# Mutating a nanobody against an HPt domain-containing protein

The target, an HPt domain-containing protein from Cyclobacteriaceae: MFKYLDREKIFHFFEEEEMVSEMLGLILATNIRELKNLKSIYDSGDYERLRKTCHKSKPTMLYLGSTYLRDELEQVERNIPEKFEDLYPPFLDKIAELEAEIGDFLREISNE

The starting nanobody: QVQLQESGGGLVQAGGSLRLSCAASGREGRILVQGWFRQAPGKEREFVAAVGGRSGSTYNADSVKGRFTISRDNAKNTVSLQMNSLKPEDTAVYYCAALVLPSGENNPKLYWGQGTQVTVSS

This is the structural model for those sequences.
């Protein structure tokens, strides 16, 4: 049982098991990687890029079935720069959990 | 382990074309997607294009749609990026990347090449 992923929503958006696997892989390589790197952007002072990076990943949370993480990411985005350092670490912990769930789901699809 | 080697970078005038290639070697696990990221000076590494490991479906960033075409040679585990209508904004180090699902219970892992420089002059 997943805390953040929704199997039914994911298969609803994607037609085939192979496409699901490839899209989840792409999400790991792009969105998840970008979200794990937000602190680096924050430290550079480029807050506009930081906001855009957050904004880009909100639809992905919905495709995975997590309105909870989409809303959490929106709270991080809205509070750049003033509250970013307070809000980001607990969000990053949840992203690590999501990453582990994606890995588990990928193994489940491959091994059956 | 998976090892990735890029080639084909260089200097080109705006409006020109380049073709990048990435050869993958190694014998561990299944490649879910393989593709290209790029990093301009002072910026984060950003997604450019990817192709599905079995399906052959392609995925492109909006900034390069219609200009860049990714393709894969299944027999050689080689992925190529055809870059047309190049702009100075495309100047970056281009990295080949592969997301691999290893055998057993290991987590998916993202592998990177060493990068190849693409410079587009105005």
């Amino acid at each position: 049982m997943f805390k953040y992923l929704d199997r039914e929503k994911i298969f609803h958006f994607f037609e085939e098991e192979e496409m699901v696997s490839e899209m989840l892989g792409l999400i790991l390589a792009t969105n998840i990687r970008e979200l794990k790197n937000l602190k680096s952007i924050y430290d550079s002072g480029d807050y506009e890029r930081l906001r855009k990076t957050c904004h880009k990943s909100k639809p992905t949370m919905l495709y995975l079935g997590s309105t909870y993480l989409r809303d959490e990411l929106e709270q991080v985005e809205r509070n750049i720069p003033e509250k970013f350092e307070d809000l980001y670490p607990p969000f990053l912990d949840k992203i690590a959990e999501l990453e582990a769930e994606i890995g588990d789901f990928l193994r489940e699809i491959s091994n059956e | 382990q998976v090892q990735l080697q890029e080639s084909g970078g260089g200097l080109v005038q705006a409006g020109g074309s380049l073709r990048l290639s990435c050869a993958a070697s190694g014998r561990e696990g299944r490649i879910l997607v393989q593709g290209w990221f790029r990093q301009a000076p002072g910026k984060e590494r950003e997604f450019v294009a990817a192709v599905g490991g079995r399906s052959g479906s392609t995925y492109n960033a909006d900034s390069v749609k219609g200009r860049f075409t990714i393709s894969r040679d299944n027999a050689k585990n080689t992925v190529s990026l055809q870059m047309n209508s190049l702009k100075p904004e495309d100047t970056a180090v281009y990295y080949c990347a592969a997301l691999v699902l290893p055998s057993g219970e290991n987590n998916p892992k993202l592998y990177w090449g060493q990068g190849t420089q693409v410079t587009v002059s105005s």

The site is largely helical. It runs from the target's acidic E18 and E22 across M23, G25, L26, L28 and A29 to R33, with L106 and R107 alongside. All structures and binding changes here come from computation, not experiment. Numbering is sequential along each chain, and each variant is compared with its parent, the best design so far.

## R30H and Y59D

Do R30H and Y59D strengthen the nanobody's hold on the target? No, predicted binding is far weaker. In the parent, R30 in CDR1 forms a salt bridge with target E18, and Y59 in CDR2 rests against target M23 and L26. The variant has no reliable pose. Either the lost positive charge or an acid beside nonpolar residues could be responsible.

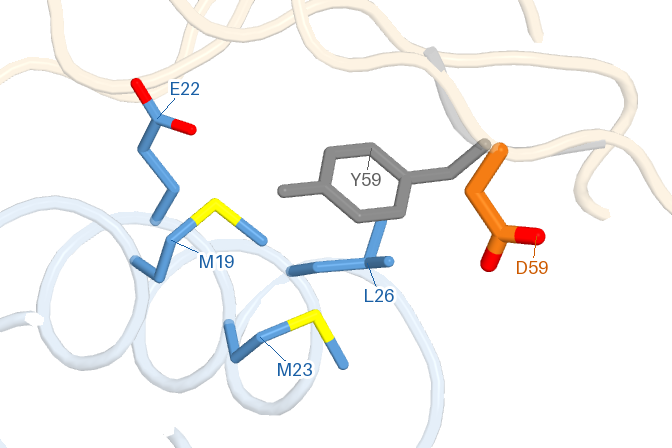
Y59D laid onto the parent's pose, with the old side chain gray, the new one orange and target M19, E22, M23 and L26 blue. Here and below, any dashes link polar atoms that lie close in one sampled model; the discussion ignores those that don't recur across predictions.

## R54K and L99E

The R54K/L99E variant is a better binder: agree or disagree? Agree, it is predicted to bind far better and becomes the parent. K54 in CDR2 keeps arginine's contact with target E18 and adds a backbone hydrogen bond to E22. E99 in CDR3 lies against target G25 and L28, as leucine did. Binder V33 and L101 gain contacts with target G25 and R107 respectively, while framework E44 loses its hydrogen bond to target S40. The fit may be closer, but neither mutation can be credited alone.

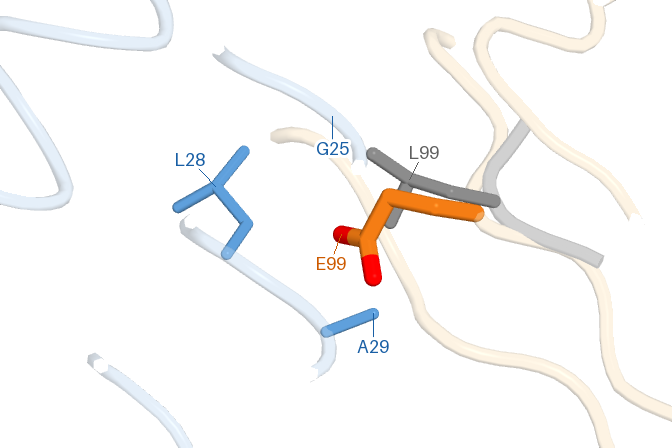
L99E beside target G25, L28 and A29.

## L101Y and P108G

Which binds more tightly, the L101Y/P108G variant or its parent? The parent, by a wide predicted margin. In CDR3, L101 meets target L106 and R107, and P108 meets target L28 and G103. Tyrosine finds no lasting contact, and glycine only grazes target A29. The pose moves, and binder V33 loses target G25 and L26. Lost packing and a more flexible loop are both plausible causes.

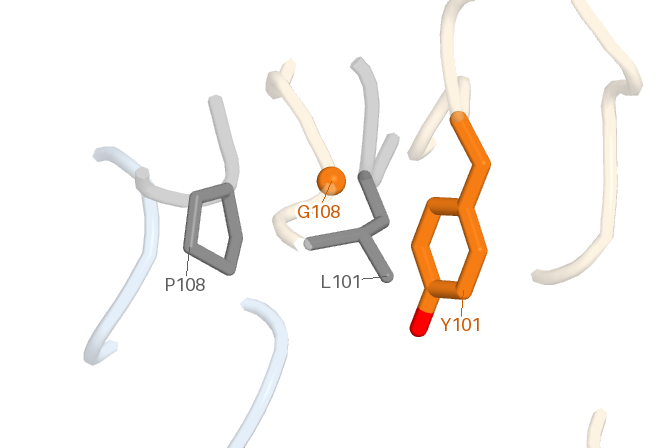
L101Y and P108G with the parent laid onto the new pose, and no target residue near enough to draw.

## L32Y

Is L32Y likely to hurt the interaction? Yes, severely, according to the prediction. L32 in CDR1 nestles among target S21, G25 and L106, whereas the tyrosine variant cannot be placed with confidence. The ring is probably too bulky for this spot.

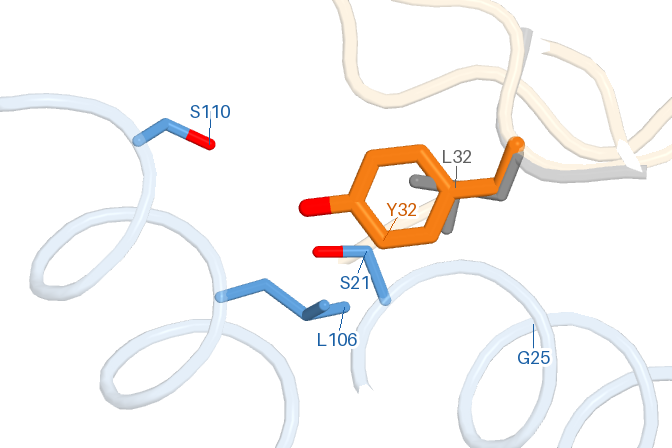
L32Y on the parent's pose, near target S21, G25, L106 and S110.

## E99R

Does E99R favour or disfavour binding? It is predicted to disfavour it strongly. Binder E99 sits against target G25 and L28, and arginine leaves no dependable pose. Since both leucine and glutamate fit here, arginine's length or positive charge may be the obstacle.

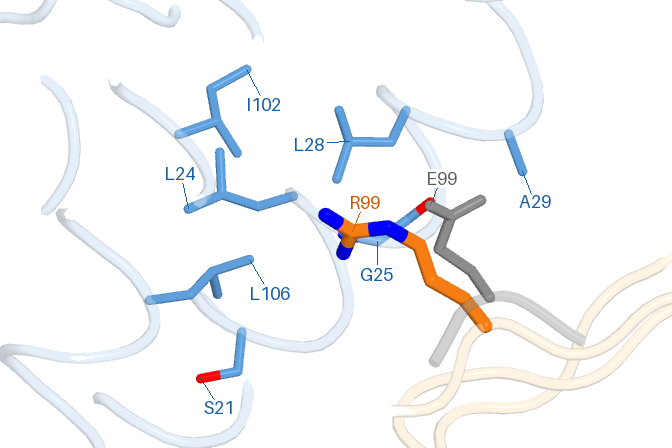
E99R on the parent's pose, with nearby target residues including G25, L28, A29 and L106.

## V33N and L101F

Do V33N and L101F push affinity up or down? Far down, in the prediction. V33 in CDR1 touches target E22, G25 and L26, and L101 touches target L106 and R107. No convincing complex emerges with a polar amide at the first position and a ring at the second, and either could be the cause.

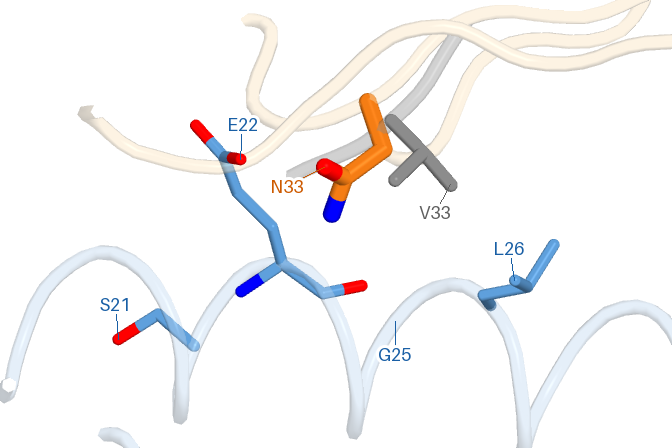
V33N on the parent's pose, near target S21, E22, G25 and L26.

## L110V

Does L110V tighten the nanobody's grip? No, the modelled grip is much weaker. L110 in CDR3 leans on target A29, and with valine the pose is uncertain. Valine is also nonpolar, but it is shorter and branches nearer the backbone, so it may not reach the small alanine.

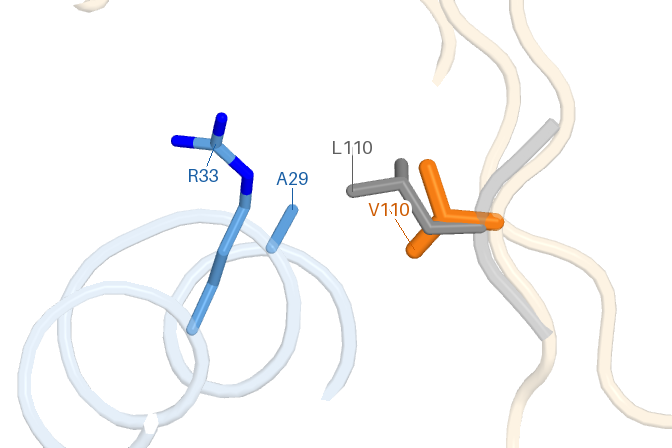
L110V on the parent's pose, near target A29 and R33.

## V33N

V33N alone makes a better binder: agree or disagree? Disagree, it is predicted to bind far worse. Valine's fit against target E22, G25 and L26 gives way to an unsettled pose, even without L101F. Asparagine is similar in size, so burying its polar amide is the likely cost.

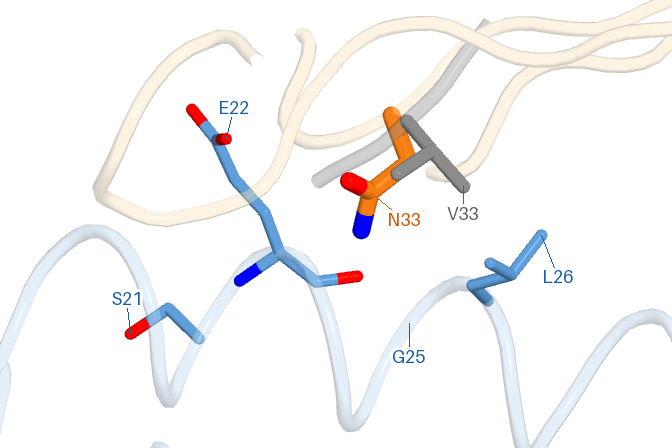
V33N laid onto the parent's pose, beside target S21, E22, G25 and L26.

## E105D and P108Y

Which holds the target more tightly, the E105D/P108Y variant or its parent? The parent is predicted to, by far. Either acid at CDR3 position 105 only brushes target R107. Y108 keeps proline's contact with target L28, gives up G103 and hydrogen-bonds to the target's E99. Meanwhile, binder V33 loses target G25 and L26, and the binder's own E99 loses L28. The ring may prop the interface open, though its effect is not isolated.

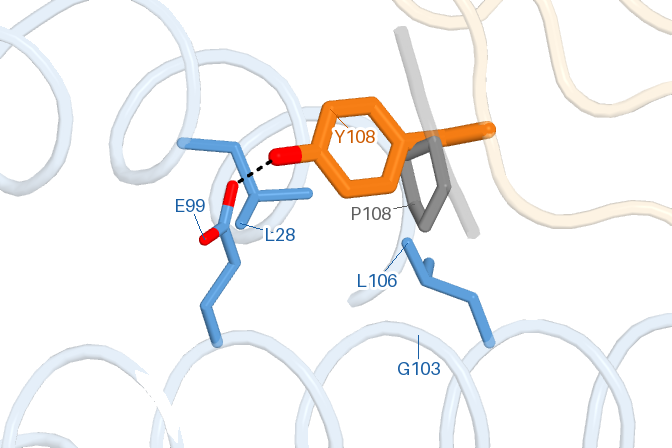
P108Y beside target L28, E99, G103 and L106.

## L32P

Should L32P harm the interaction? Yes, the computed loss is large. Leucine's contacts with target S21, G25 and L106 give way to no clear binding arrangement. Proline reaches less far and constrains the backbone, so, alongside L32Y, it suggests that this position needs a particular shape.

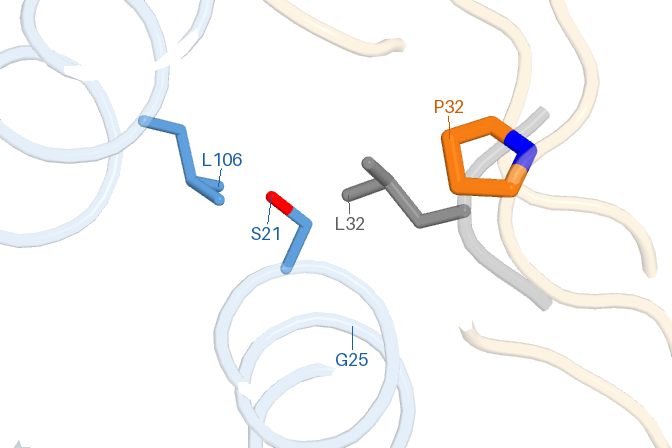
L32P on the parent's pose, near target S21, G25 and L106.

## G53K and L110K

Are G53K and L110K favourable or unfavourable for binding? The pair is predicted to be very unfavourable. G53 in CDR2 skims target E22 and L110 covers target A29, but the variant has no trustworthy pose. K53 may lack room, or K110 may sit poorly near the target's positive R33.

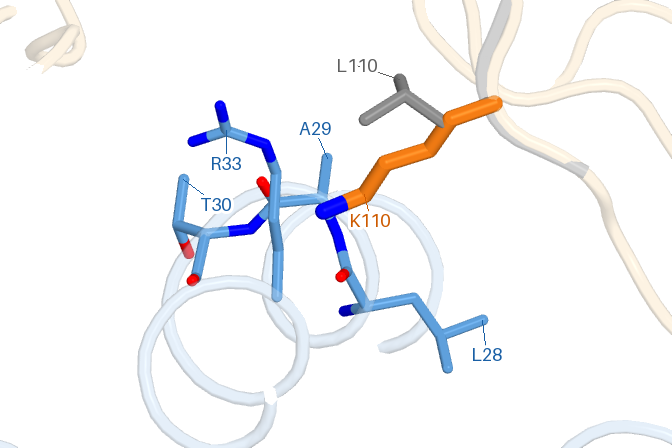
L110K on the parent's pose, near target L28, A29, T30 and R33.

## A50G and Y59S

Which way do A50G and Y59S move affinity? Predicted affinity falls sharply. In CDR2, A50 lightly touches target L26, while Y59 covers M23 and L26. With both trimmed, the nanobody is not reliably docked, perhaps because this nonpolar patch loses its cover.

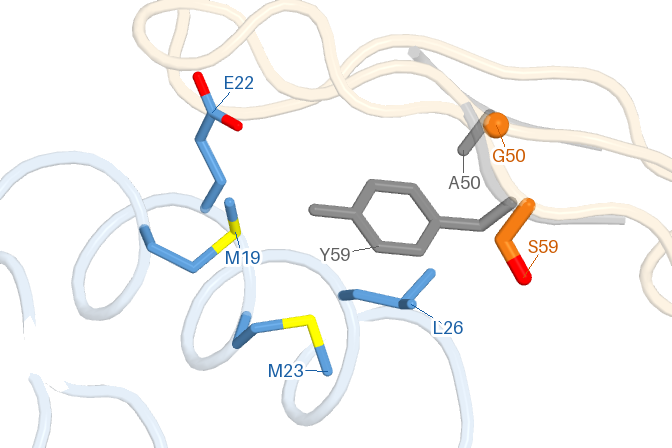
Y59S and A50G on the parent's pose, near target M19, E22, M23 and L26.

## G53A and K54R

Do G53A and K54R strengthen binding? No, it is predicted to be much weaker. A53 turns glycine's faint contact with target E22 into a backbone hydrogen bond. R54 keeps lysine's contacts with target E18 and E22 and adds a salt bridge to E18. These apparent gains do not explain the result.

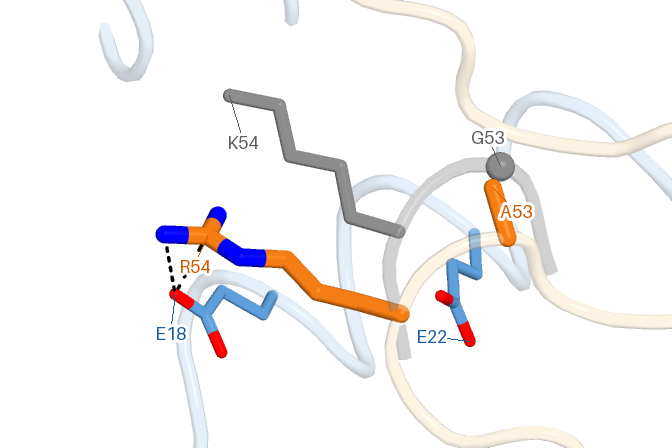
K54R and G53A beside target E18 and E22.

## S55I and L110F

The S55I/L110F variant is a better binder: agree or disagree? Disagree, it is predicted to bind worse. S55 in CDR2 hydrogen-bonds to target E18 and E22. Isoleucine instead nestles against E18, M19 and E22, keeping a backbone bond to E22, and binder G56 adds another. F110 still touches target A29, but binder V33 loses E22 and framework F37 loses A29. Either larger side chain could be disturbing the fit.

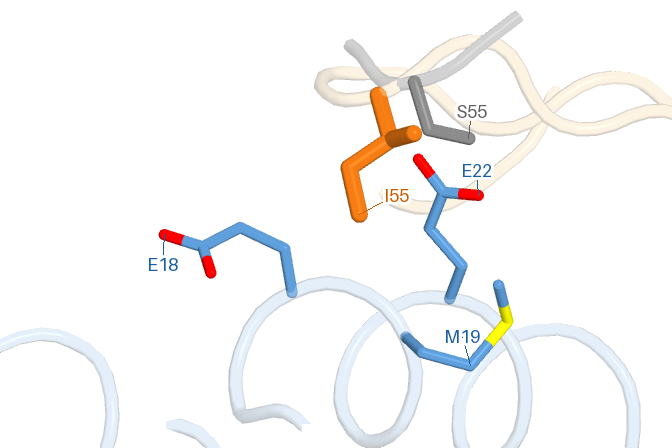
S55I beside target E18, M19 and E22.

## S55V

Which binds more tightly, the S55V variant or its parent? The variant is predicted to, and it becomes the parent. Valine trades some of serine's hydrogen bonding for packing against target E18, M19 and E22, while retaining a backbone bond to E22. Binder G56 and S57 gain backbone bonds to E22, and framework E44 forms a salt bridge with target R49, although F37 loses target A29.

A small branched side chain seems to seat CDR2 well. Isoleucine makes similar contacts, so the S55I/L110F loss may come from its extra bulk or from L110F.

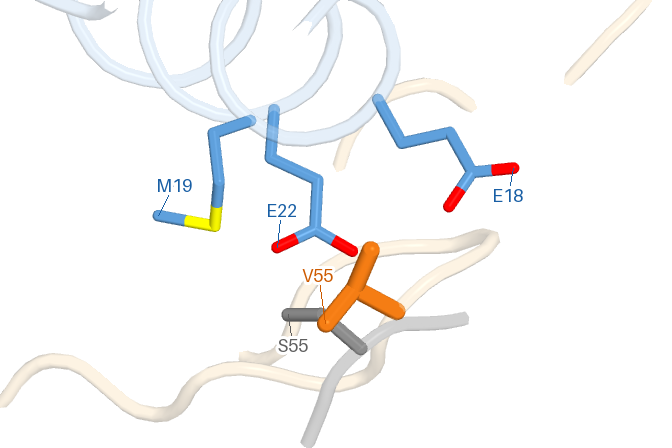
S55V beside target E18, M19 and E22.

## G104D

Is G104D likely to damage the interaction? No, predicted binding stays about the same, and the parent is kept. G104 in CDR3 makes a backbone hydrogen bond to target R107, whereas aspartate has no persistent contact. Binder E105 picks up a backbone bond to R107, which may compensate.

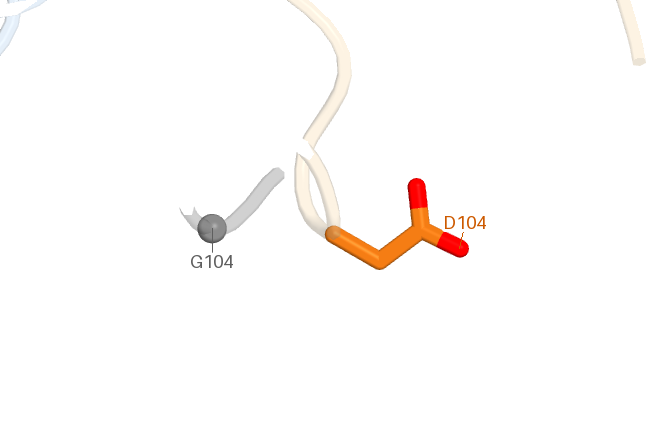
G104D, with no target residue near enough to draw.

## L32R

Does L32R work for or against binding? Heavily against, in the prediction. L32 lies against target G25 and L106, and arginine yields no credible pose. As with tyrosine and proline, the shape probably fits poorly, and here a charge also enters a nonpolar contact.

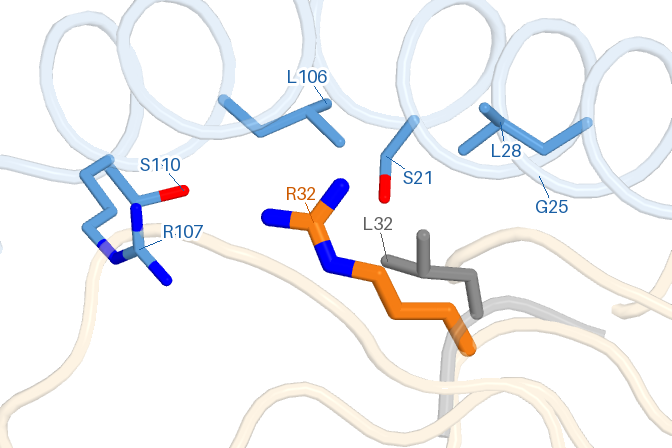
L32R on the parent's pose, with nearby target residues including G25, L106 and R107.

## A50F

Does A50F raise or lower affinity? It greatly lowers predicted affinity. A50 only just reaches target L26, but putting a ring there leaves the complex poorly defined. The light contact probably does not mean there is room to spare.

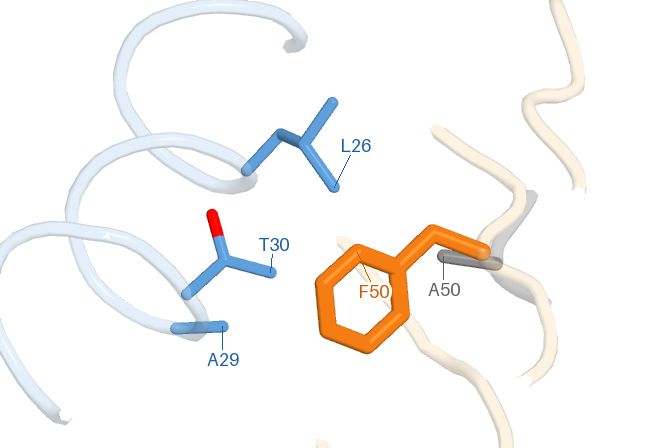
A50F on the parent's pose, near target L26, A29 and T30.

## Y59L

Does Y59L give a firmer hold? No, the predicted hold is far weaker. Y59 spans target M23 and L26, and leucine gives no secure pose despite being nonpolar. Together with the aspartate and serine variants, each carrying a second mutation, this suggests that tyrosine's broad ring matters.

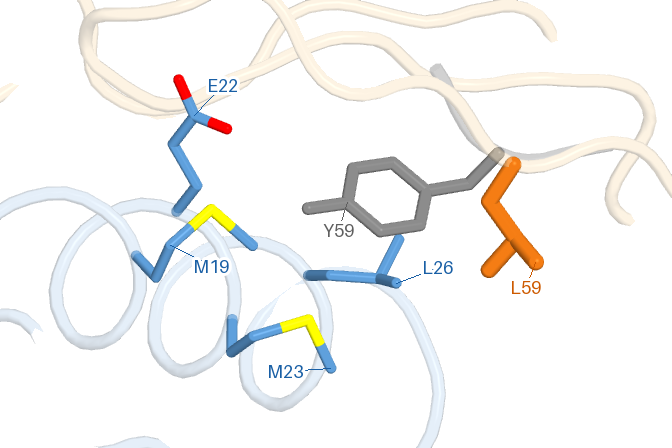
Y59L on the parent's pose, near target M19, E22, M23 and L26.

## What the target wants from a binder

The best design carries R54K, S55V and L99E, and it is predicted to bind far better than the starting nanobody: QVQLQESGGGLVQAGGSLRLSCAASGREGRILVQGWFRQAPGKEREFVAAVGGKVGSTYNADSVKGRFTISRDNAKNTVSLQMNSLKPEDTAVYYCAAEVLPSGENNPKLYWGQGTQVTVSS

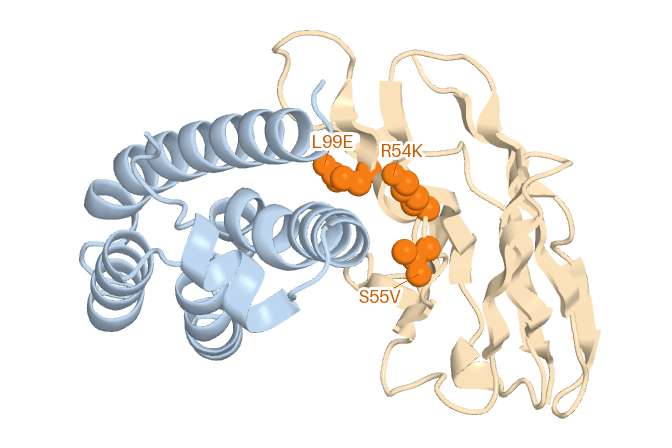
The final complex, with the target pale blue, the binder pale orange and side chains that differ from the start as orange spheres.

The predictions favour closely fitted side chains over the target's nonpolar middle. The clearest preferences are leucine at binder position 32 against target G25 and L106, valine at 33 against G25 and L26, tyrosine at 59 over M23 and L26, and leucine at 110 against A29. Binder A50 is best left small, and position 99 accepts glutamate or leucine but not arginine. L101 and P108 also seem worth keeping, though they change only in double mutants.

At the acidic end, the favoured CDR2 has K54 pairing with target E18, V55 packed against E18, M19 and E22, and backbone hydrogen bonds to E22. At the basic edges, the CDR3 backbone bonds to target R107 and framework E44 pairs with target R49.

The predictions argue against extra bulk at binder positions 32 and 50, proline at 32, a polar amide at 33, and shorter side chains at 59 and 110. An added hydrogen bond or salt bridge does not by itself ensure better predicted binding.